The starting design is an antibody Fv set against strands and loops of a PepSY domain-containing protein from Pseudomonadota. Every structure and binding effect described here is computed, not measured.

Target sequence: MIDEQTALAIARAEAQALGWAFGEPVEAVLRRRRSWFGKLEDRGQWKIRTNAMALGTCAWFVIDASDGRILEKGYVPR

Starting design: VH: QVQLVQSGAEVKKPGASVKVSCKASGYTFTGYFIHWVRQAPGQGLEWMGYIYPASGYTKYNEKFRGKATMTSDTSASTAYMELSSLRSDDTAVYYCARGLDFDFTFAYWGQGTTVTVSS VL: DIVMTQSPSTLSASVGDRVTITCKASQDIYFDVAWYQQKPGKAPKLLISDADTLQSGVPSRFSGSGSGTEFTLTISSLQPDDFATYFCQQGRFSGSTFGQGTKLEIK

Co-folded model of the target and the binder:
Amino acid sequence: MIDEQTALAIARAEAQALGWAFGEPVEAVLRRRRSWFGKLEDRGQWKIRTNAMALGTCAWFVIDASDGRILEKGYVPR
Amino acid sequence: QVQLVQSGAEVKKPGASVKVSCKASGYTFTGYFIHWVRQAPGQGLEWMGYIYPASGYTKYNEKFRGKATMTSDTSASTAYMELSSLRSDDTAVYYCARGLDFDFTFAYWGQGTTVTVSS
Amino acid sequence: DIVMTQSPSTLSASVGDRVTITCKASQDIYFDVAWYQQKPGKAPKLLISDADTLQSGVPSRFSGSGSGTEFTLTISSLQPDDFATYFCQQGRFSGSTFGQGTKLEIK
């Protein structure tokens, strides 16, 4: 499972490639859940947003916590 | 104490427009999407789209593109949705909603605004 | 578009019954499912987020389970207050969709 620093690096690299602003503060939240057998699933998701709680743009990413694949992304321009 | 308070019921004739308001309180208005959800009489829930008040950016469910226009006034902590060229099948209850967090899990709902379109 | 198929459409049950409502997603949505209760004339109320996370103030007789494409809402022992319409919802940032609803009626 990838850590917060790795998830942020993946998101930042994608934003740079797309020309999206990646402004502070950046929020990153790991969402994990238990399986029906009580074990934690490896299918967690990093949810990342930039420029949190501020006026202006926002980039957002949903990243598979097991392999770092970007599941969703978007950019709220000014 | 997150609260969304919507404007009152509207009765309109076909071809008119209507603008529904959603006044937010109890949180930082610009930090969260405001979603709009439709429910026709006796029918289920349909997500219509959102606005992000920090930028004014909107995303629409394609079904409502050209029908709905979503705006906001950050100084008034209020989101708006305007429906144009009303037809009888636009008769529905319209809700505004906010996510539990920065997401699409609707923890907070306005009380709903009934729009009735009749000739 | 991710289609959420909910079953049954109508469920008749008695106070004290255990009921299960099923929701099927047209593609893998991980655990991005919410469940709502709606009573006539009222806005929907969030019961469960992230497939299985019970919201504050919701009675413990409500539970959710599932991941991937199949999800369930279970009420372990129906109370009179539970007769309502229930909706599942997928909450992807690309766009949200709801199931058609399940009307839970008194037998």

Numbering is sequential along each chain. Antibody residues are marked heavy or light, and all others belong to the target.

Heavy Phe102, in CDR-H3, lies against Arg49, Cys58 and Trp60, while CDR-H1 and CDR-H2 meet the Met53–Gly56 loop, Val76 and Pro77. The light chain reaches Trp60, Leu71 and Glu72, and its aspartates pair with Arg31, Arg33 and Arg43. Each variant is compared with its parent, the best design so far.

What happens when heavy A54G is combined with light F93I? In CDR-H2, heavy Ala54 touches Leu55 and shares a backbone hydrogen bond with Gly56. In CDR-L3, light Phe93 rests on Trp60 and makes a backbone hydrogen bond to Glu72. The pair is predicted to weaken binding. No reliable pose emerges, so the cause is unclear.

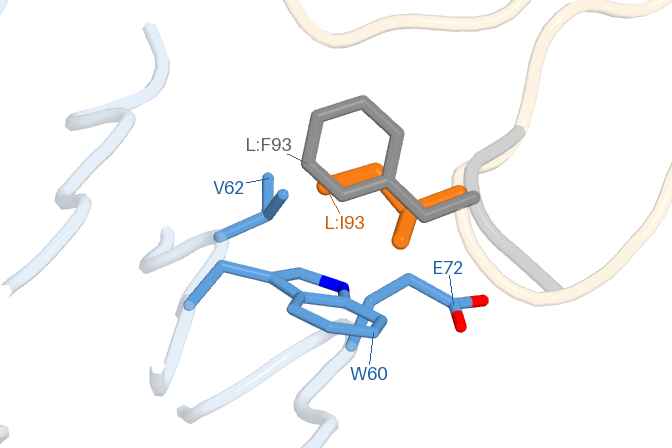
Light F93I, with the old side chain gray, the new one orange, and target Trp60, Val62 and Glu72 blue. In every panel, a dashed line is a polar contact in that particular model; the text follows the consensus of the predictions, so the two can differ.

What does light D32L do? This CDR-L1 aspartate forms a salt bridge with Arg31 and a hydrogen bond with Gln45. The substitution is expected to enhance affinity, and the variant becomes the parent. Leucine only grazes Gln45 and Glu72, but the pose shifts: heavy Phe33 meets Val76, heavy Phe104 meets Trp60, and light Phe93 reaches Gly74. Light Asp28 and light Tyr30 leave Arg43. Giving up polar contacts may let the aromatic rings settle onto the target's strands.

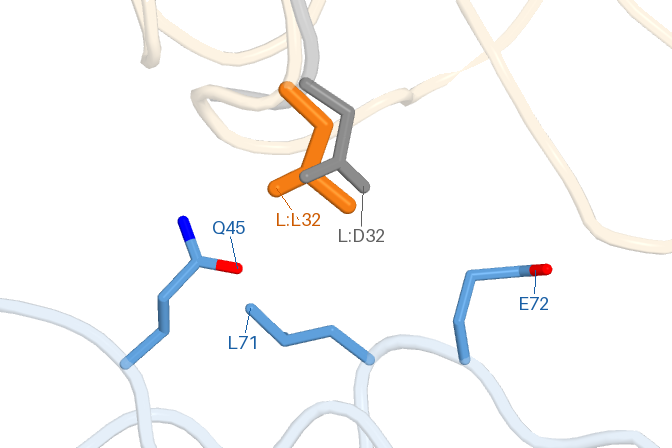
Light D32L near Gln45, Leu71 and Glu72, with the old binder laid onto the new pose.

How does heavy F102W fare alongside light F93A? Heavy Phe102 leans on Arg49, and light Phe93 now covers Trp60 and Gly74 through Val76. Together the substitutions are predicted to be harmless but no help, so the parent stays. Tryptophan spreads onto Glu27, Val29, Lys47, Ile48 and Trp60, while alanine gives up Gly74 through Val76. A gain and a loss may cancel.

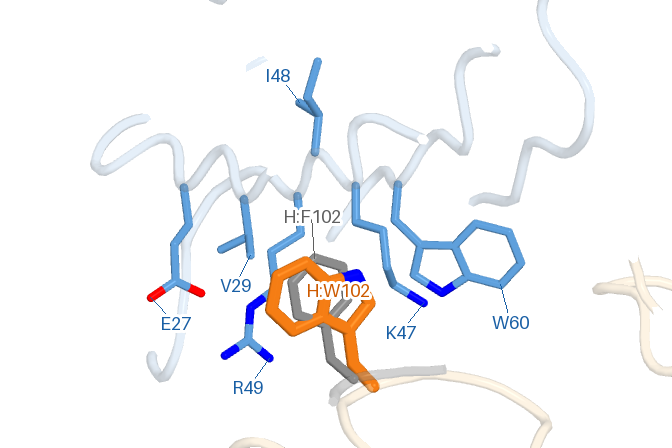
Heavy F102W with Glu27, Val29, Lys47, Arg49 and Trp60.

What about light F93I alone? Replacing that same ring over Trp60 and Gly74 through Val76 is predicted to diminish binding sharply. Isoleucine touches Glu72 and Gly74 but misses Trp60, which even alanine reached. Its branching near the backbone may fit this site poorly.

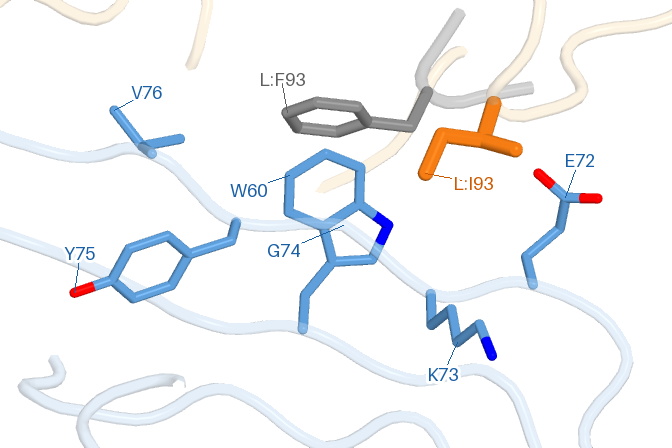
Light F93I with Trp60 and Glu72 through Val76.

What follows from light Y30P with the reversion light L32D? In CDR-L1, the tyrosine lies against Arg69 and Leu71, and the leucine skims Gln45 and Glu72. This variant is predicted to bind worse. Proline merely brushes Arg43 and Gln45, and aspartate does not recover its salt bridge. Either substitution could contribute.

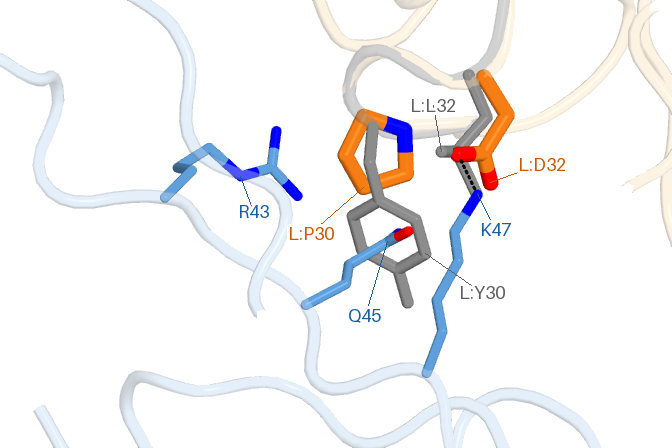
Light Y30P and L32D near Arg43, Gln45 and Lys47, with the old binder laid onto the new pose.

And light Y30L by itself? Exchanging the ring on Arg69 and Leu71 for leucine is expected to reduce affinity greatly. Only the Leu71 contact survives, suggesting that tyrosine's reach matters, though the contacts do not explain why the proline-containing pair costs less.

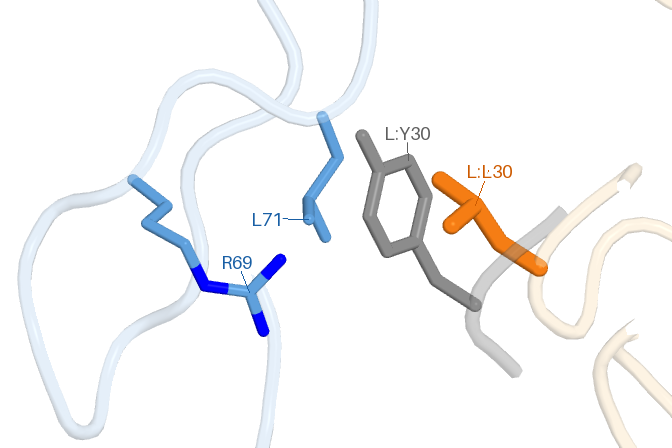
Light Y30L beside Arg69 and Leu71.

What is the effect of light D52S? The aspartate, in CDR-L2, forms a salt bridge with Arg33. Predicted binding is about the same, and the parent is kept. Serine hydrogen-bonds to the Arg34 backbone, and light Phe31 picks up Gly44, so the charge pair appears replaceable.

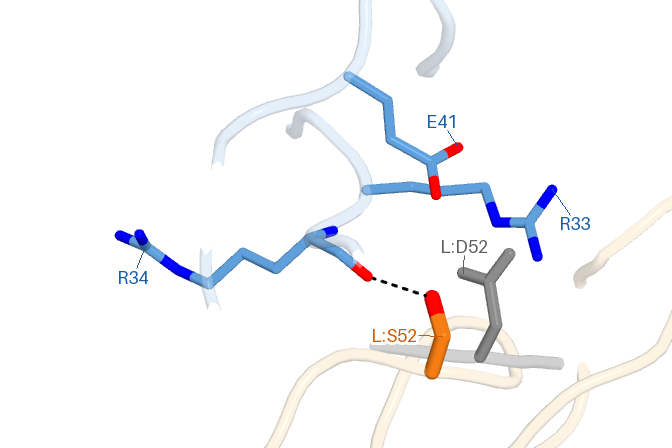
Light D52S with Arg33, Arg34 and Glu41.

How do light F31N and light L32Y behave together? The phenylalanine sits against Gln45 and Leu71, next to the leucine that grazes Gln45 and Glu72. The combination is predicted to be very harmful and yields no dependable pose. Lost nonpolar contact or crowding by tyrosine could be responsible.

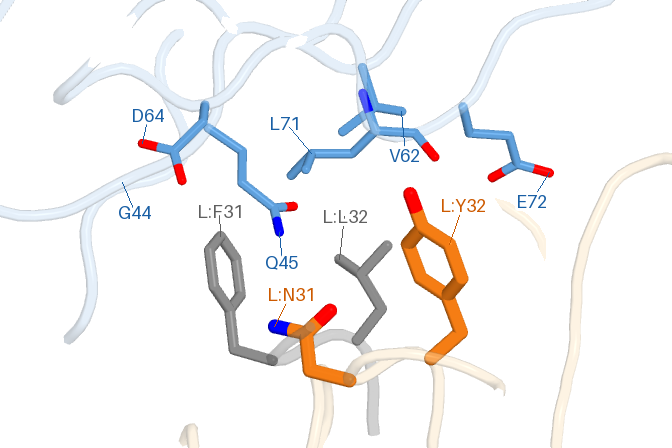
Light F31N and L32Y near Gln45, Asp64, Leu71 and Glu72.

What comes of light R92Y? This CDR-L3 arginine lies along Glu72 and forms a salt bridge with it. The variant is predicted to bind far worse. There is no trustworthy pose to inspect, but neutral tyrosine cannot supply the charge pair.

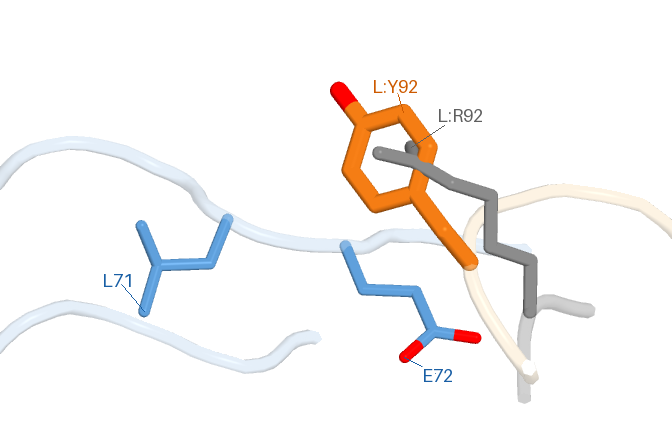
Light R92Y beside Leu71 and Glu72.

How does light R92L compare with the parent? It also removes Glu72's partner and is predicted to weaken binding, though less severely. Leucine hardly reaches Gln45, and neighbouring light Phe93 slips off Tyr75 and Val76. Both replacements suggest that the salt bridge helps position CDR-L3.

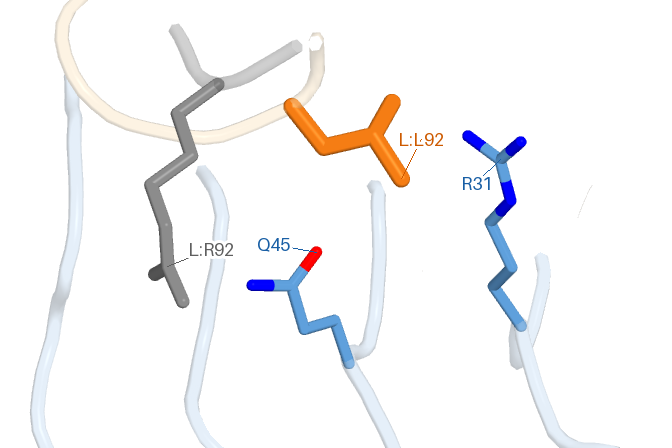
Light R92L near Arg31 and Gln45, with the old binder laid onto the new pose.

What does heavy F102L bring? The parent's ring rests against Arg49. A large drop in affinity is expected, and the model finds no convincing pose. Since tryptophan is tolerated in a paired substitution, the site may need a flat aromatic face more than hydrophobicity alone.

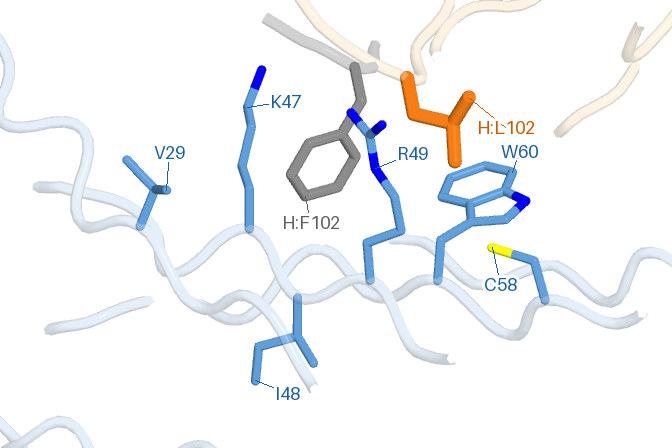
Heavy F102L with Lys47, Arg49, Cys58 and Trp60.

What happens with heavy T105K? This CDR-H3 threonine has no consistent contact with the target. Lysine is predicted to be very harmful, and the pose is too uncertain to say why. A long, positive side chain might disturb the loop or be repelled by the target's basic residues.

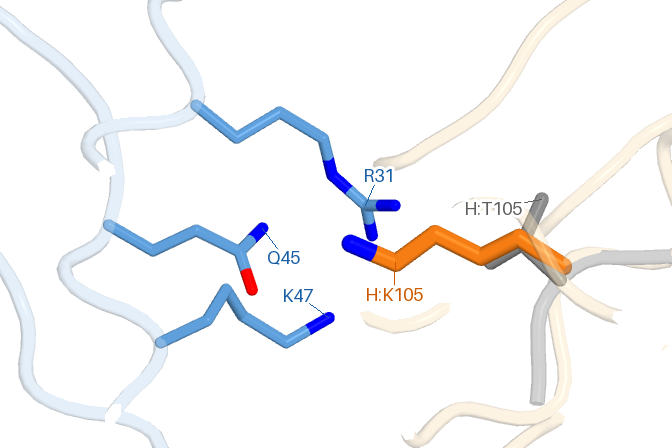
Heavy T105K near Arg31, Gln45 and Lys47, with the variant laid onto the parent's pose.

And heavy S55M, in CDR-H2? Serine only brushes Gly56, Val76 and Pro77. The substitution is predicted to diminish binding, even though methionine sits more fully against Gly56 and Val76. The contacts do not explain the loss.

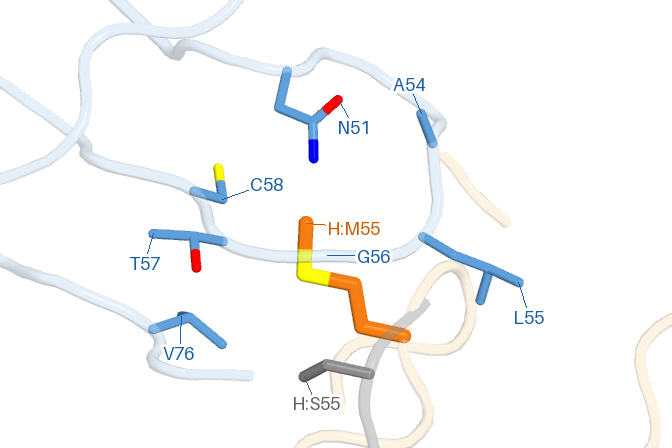
Heavy S55M with Leu55, Gly56, Cys58 and Val76.

What results from pairing heavy Y32D with heavy F102Q? The CDR-H1 tyrosine grazes Arg49, on which the phenylalanine rests. This variant is predicted to bind much worse. Aspartate makes no lasting contact, while glutamine stays against Arg49 and hydrogen-bonds to it and Trp60. Those bonds may be a poor exchange for a ring, although the aspartate could share the blame.

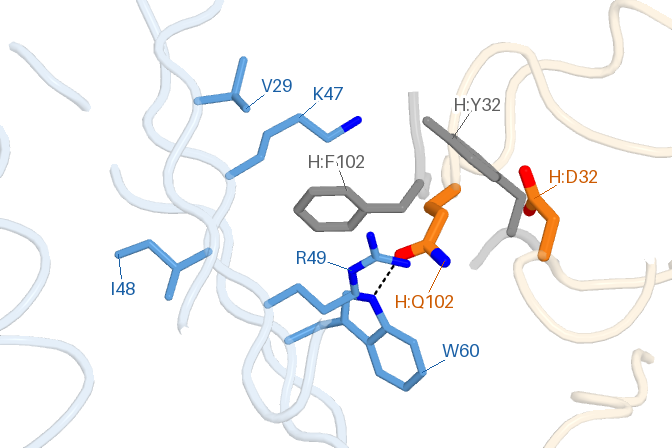
Heavy Y32D and F102Q near Lys47, Arg49 and Trp60.

What about heavy T30I with light D52W? In the parent, the CDR-H1 threonine has no stable contact, and the aspartate pairs with Arg33. The combination is predicted to strengthen binding and becomes the parent. Isoleucine nestles against Met53, Ala54 and Leu55, while tryptophan lies on Arg33 and Arg43. A nonpolar side chain suits that hydrophobic loop, and aromatic rings can stack with arginines, so either or both may help.

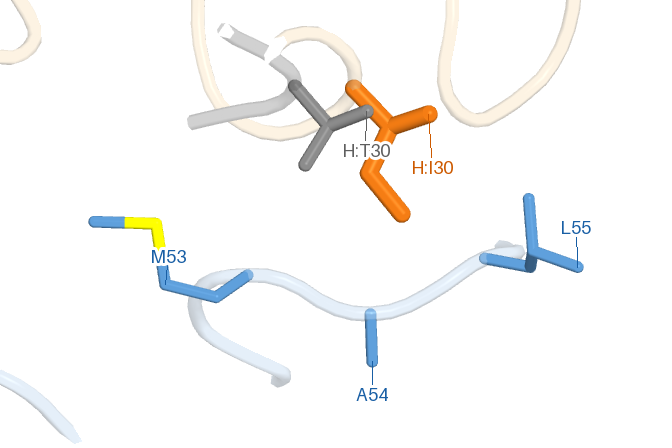
Heavy T30I with target Met53, Ala54 and Leu55.

How does heavy F104M fare? This CDR-H3 ring touches Trp60. Methionine is expected to reduce affinity. It finds no steady partner, and light Phe93 loses Gly74 through Val76, suggesting that heavy Phe104 also supports the light chain's placement.

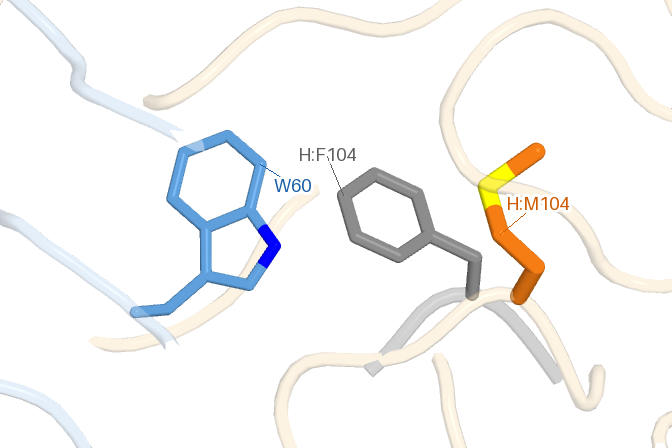
Heavy F104M beside Trp60.

What do heavy Y57R and heavy F102V do together? The CDR-H2 tyrosine covers Val76 and Pro77. The phenylalanine now contacts Arg49, Cys58 and Trp60, with a backbone hydrogen bond to the last. The pair is predicted to weaken binding greatly. Arginine keeps Val76 and hydrogen-bonds to the Arg78 backbone, valine retains only Arg49, and heavy Phe104 leaves Trp60. Looser aromatic packing is a plausible cause, but neither substitution is tested alone.

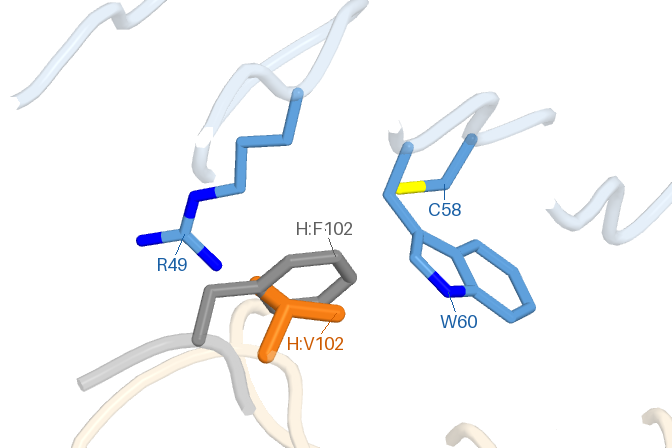
Heavy F102V with Arg49, Cys58 and Trp60.

What is the effect of heavy I30G? Isoleucine lies across Met53, Ala54 and Leu55, and removing its side chain is predicted to be harmful. Glycine makes no persistent contact, and heavy Ala54 loses its backbone bond to Gly56. This supports a role for isoleucine's packing, though glycine's flexibility may also matter.

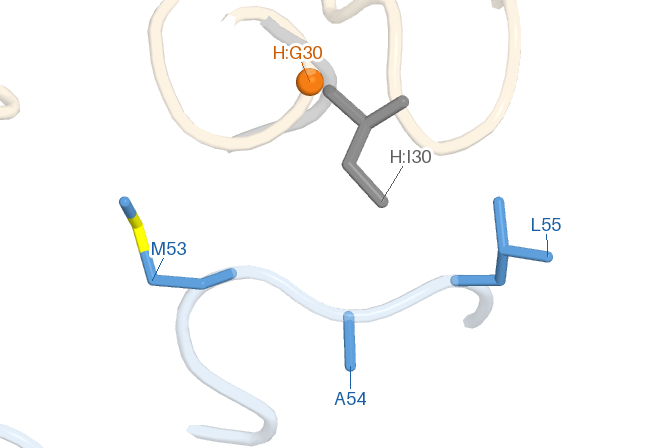
Heavy I30G with target Met53, Ala54 and Leu55.

Which design comes out best? It carries light D32L, heavy T30I and light D52W, and is predicted to bind far better than the start, with moderate confidence in its modelled interface.

Final design: VH: QVQLVQSGAEVKKPGASVKVSCKASGYTFIGYFIHWVRQAPGQGLEWMGYIYPASGYTKYNEKFRGKATMTSDTSASTAYMELSSLRSDDTAVYYCARGLDFDFTFAYWGQGTTVTVSS VL: DIVMTQSPSTLSASVGDRVTITCKASQDIYFLVAWYQQKPGKAPKLLISDAWTLQSGVPSRFSGSGSGTEFTLTISSLQPDDFATYFCQQGRFSGSTFGQGTKLEIK

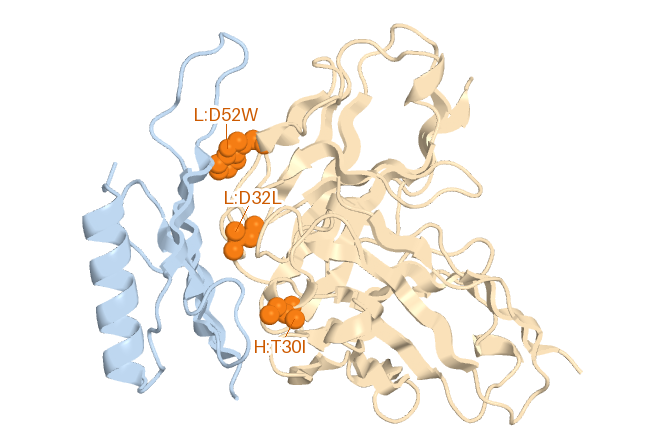
The final complex, with the target pale blue, the binder pale orange, and side chains that differ from the start as orange spheres.

So what does this target want from a binder? The predictions favor aromatic rings around Trp60, supplied by heavy Phe102, heavy Phe104 and light Phe93. Light Tyr30 and light Phe31 cover Leu71, heavy Tyr57 covers Val76 and Pro77, and light Arg92 gives Glu72 a positive partner. Leucine is favored over aspartate at light 32, apparently through the pose it allows. Isoleucine at heavy 30, on the Met53–Leu55 loop, is favored in combination with tryptophan at light 52, against Arg33 and Arg43.

The predictions argue against nonaromatic replacements at heavy 102, heavy 104 and light 30, isoleucine at light 93, neutral residues at light 92, lysine at heavy 105, methionine at heavy 55 and glycine at heavy 30. They also favor judging salt bridges individually: those from light 32 and light 52 can be traded away, while the one to Glu72 appears worth keeping.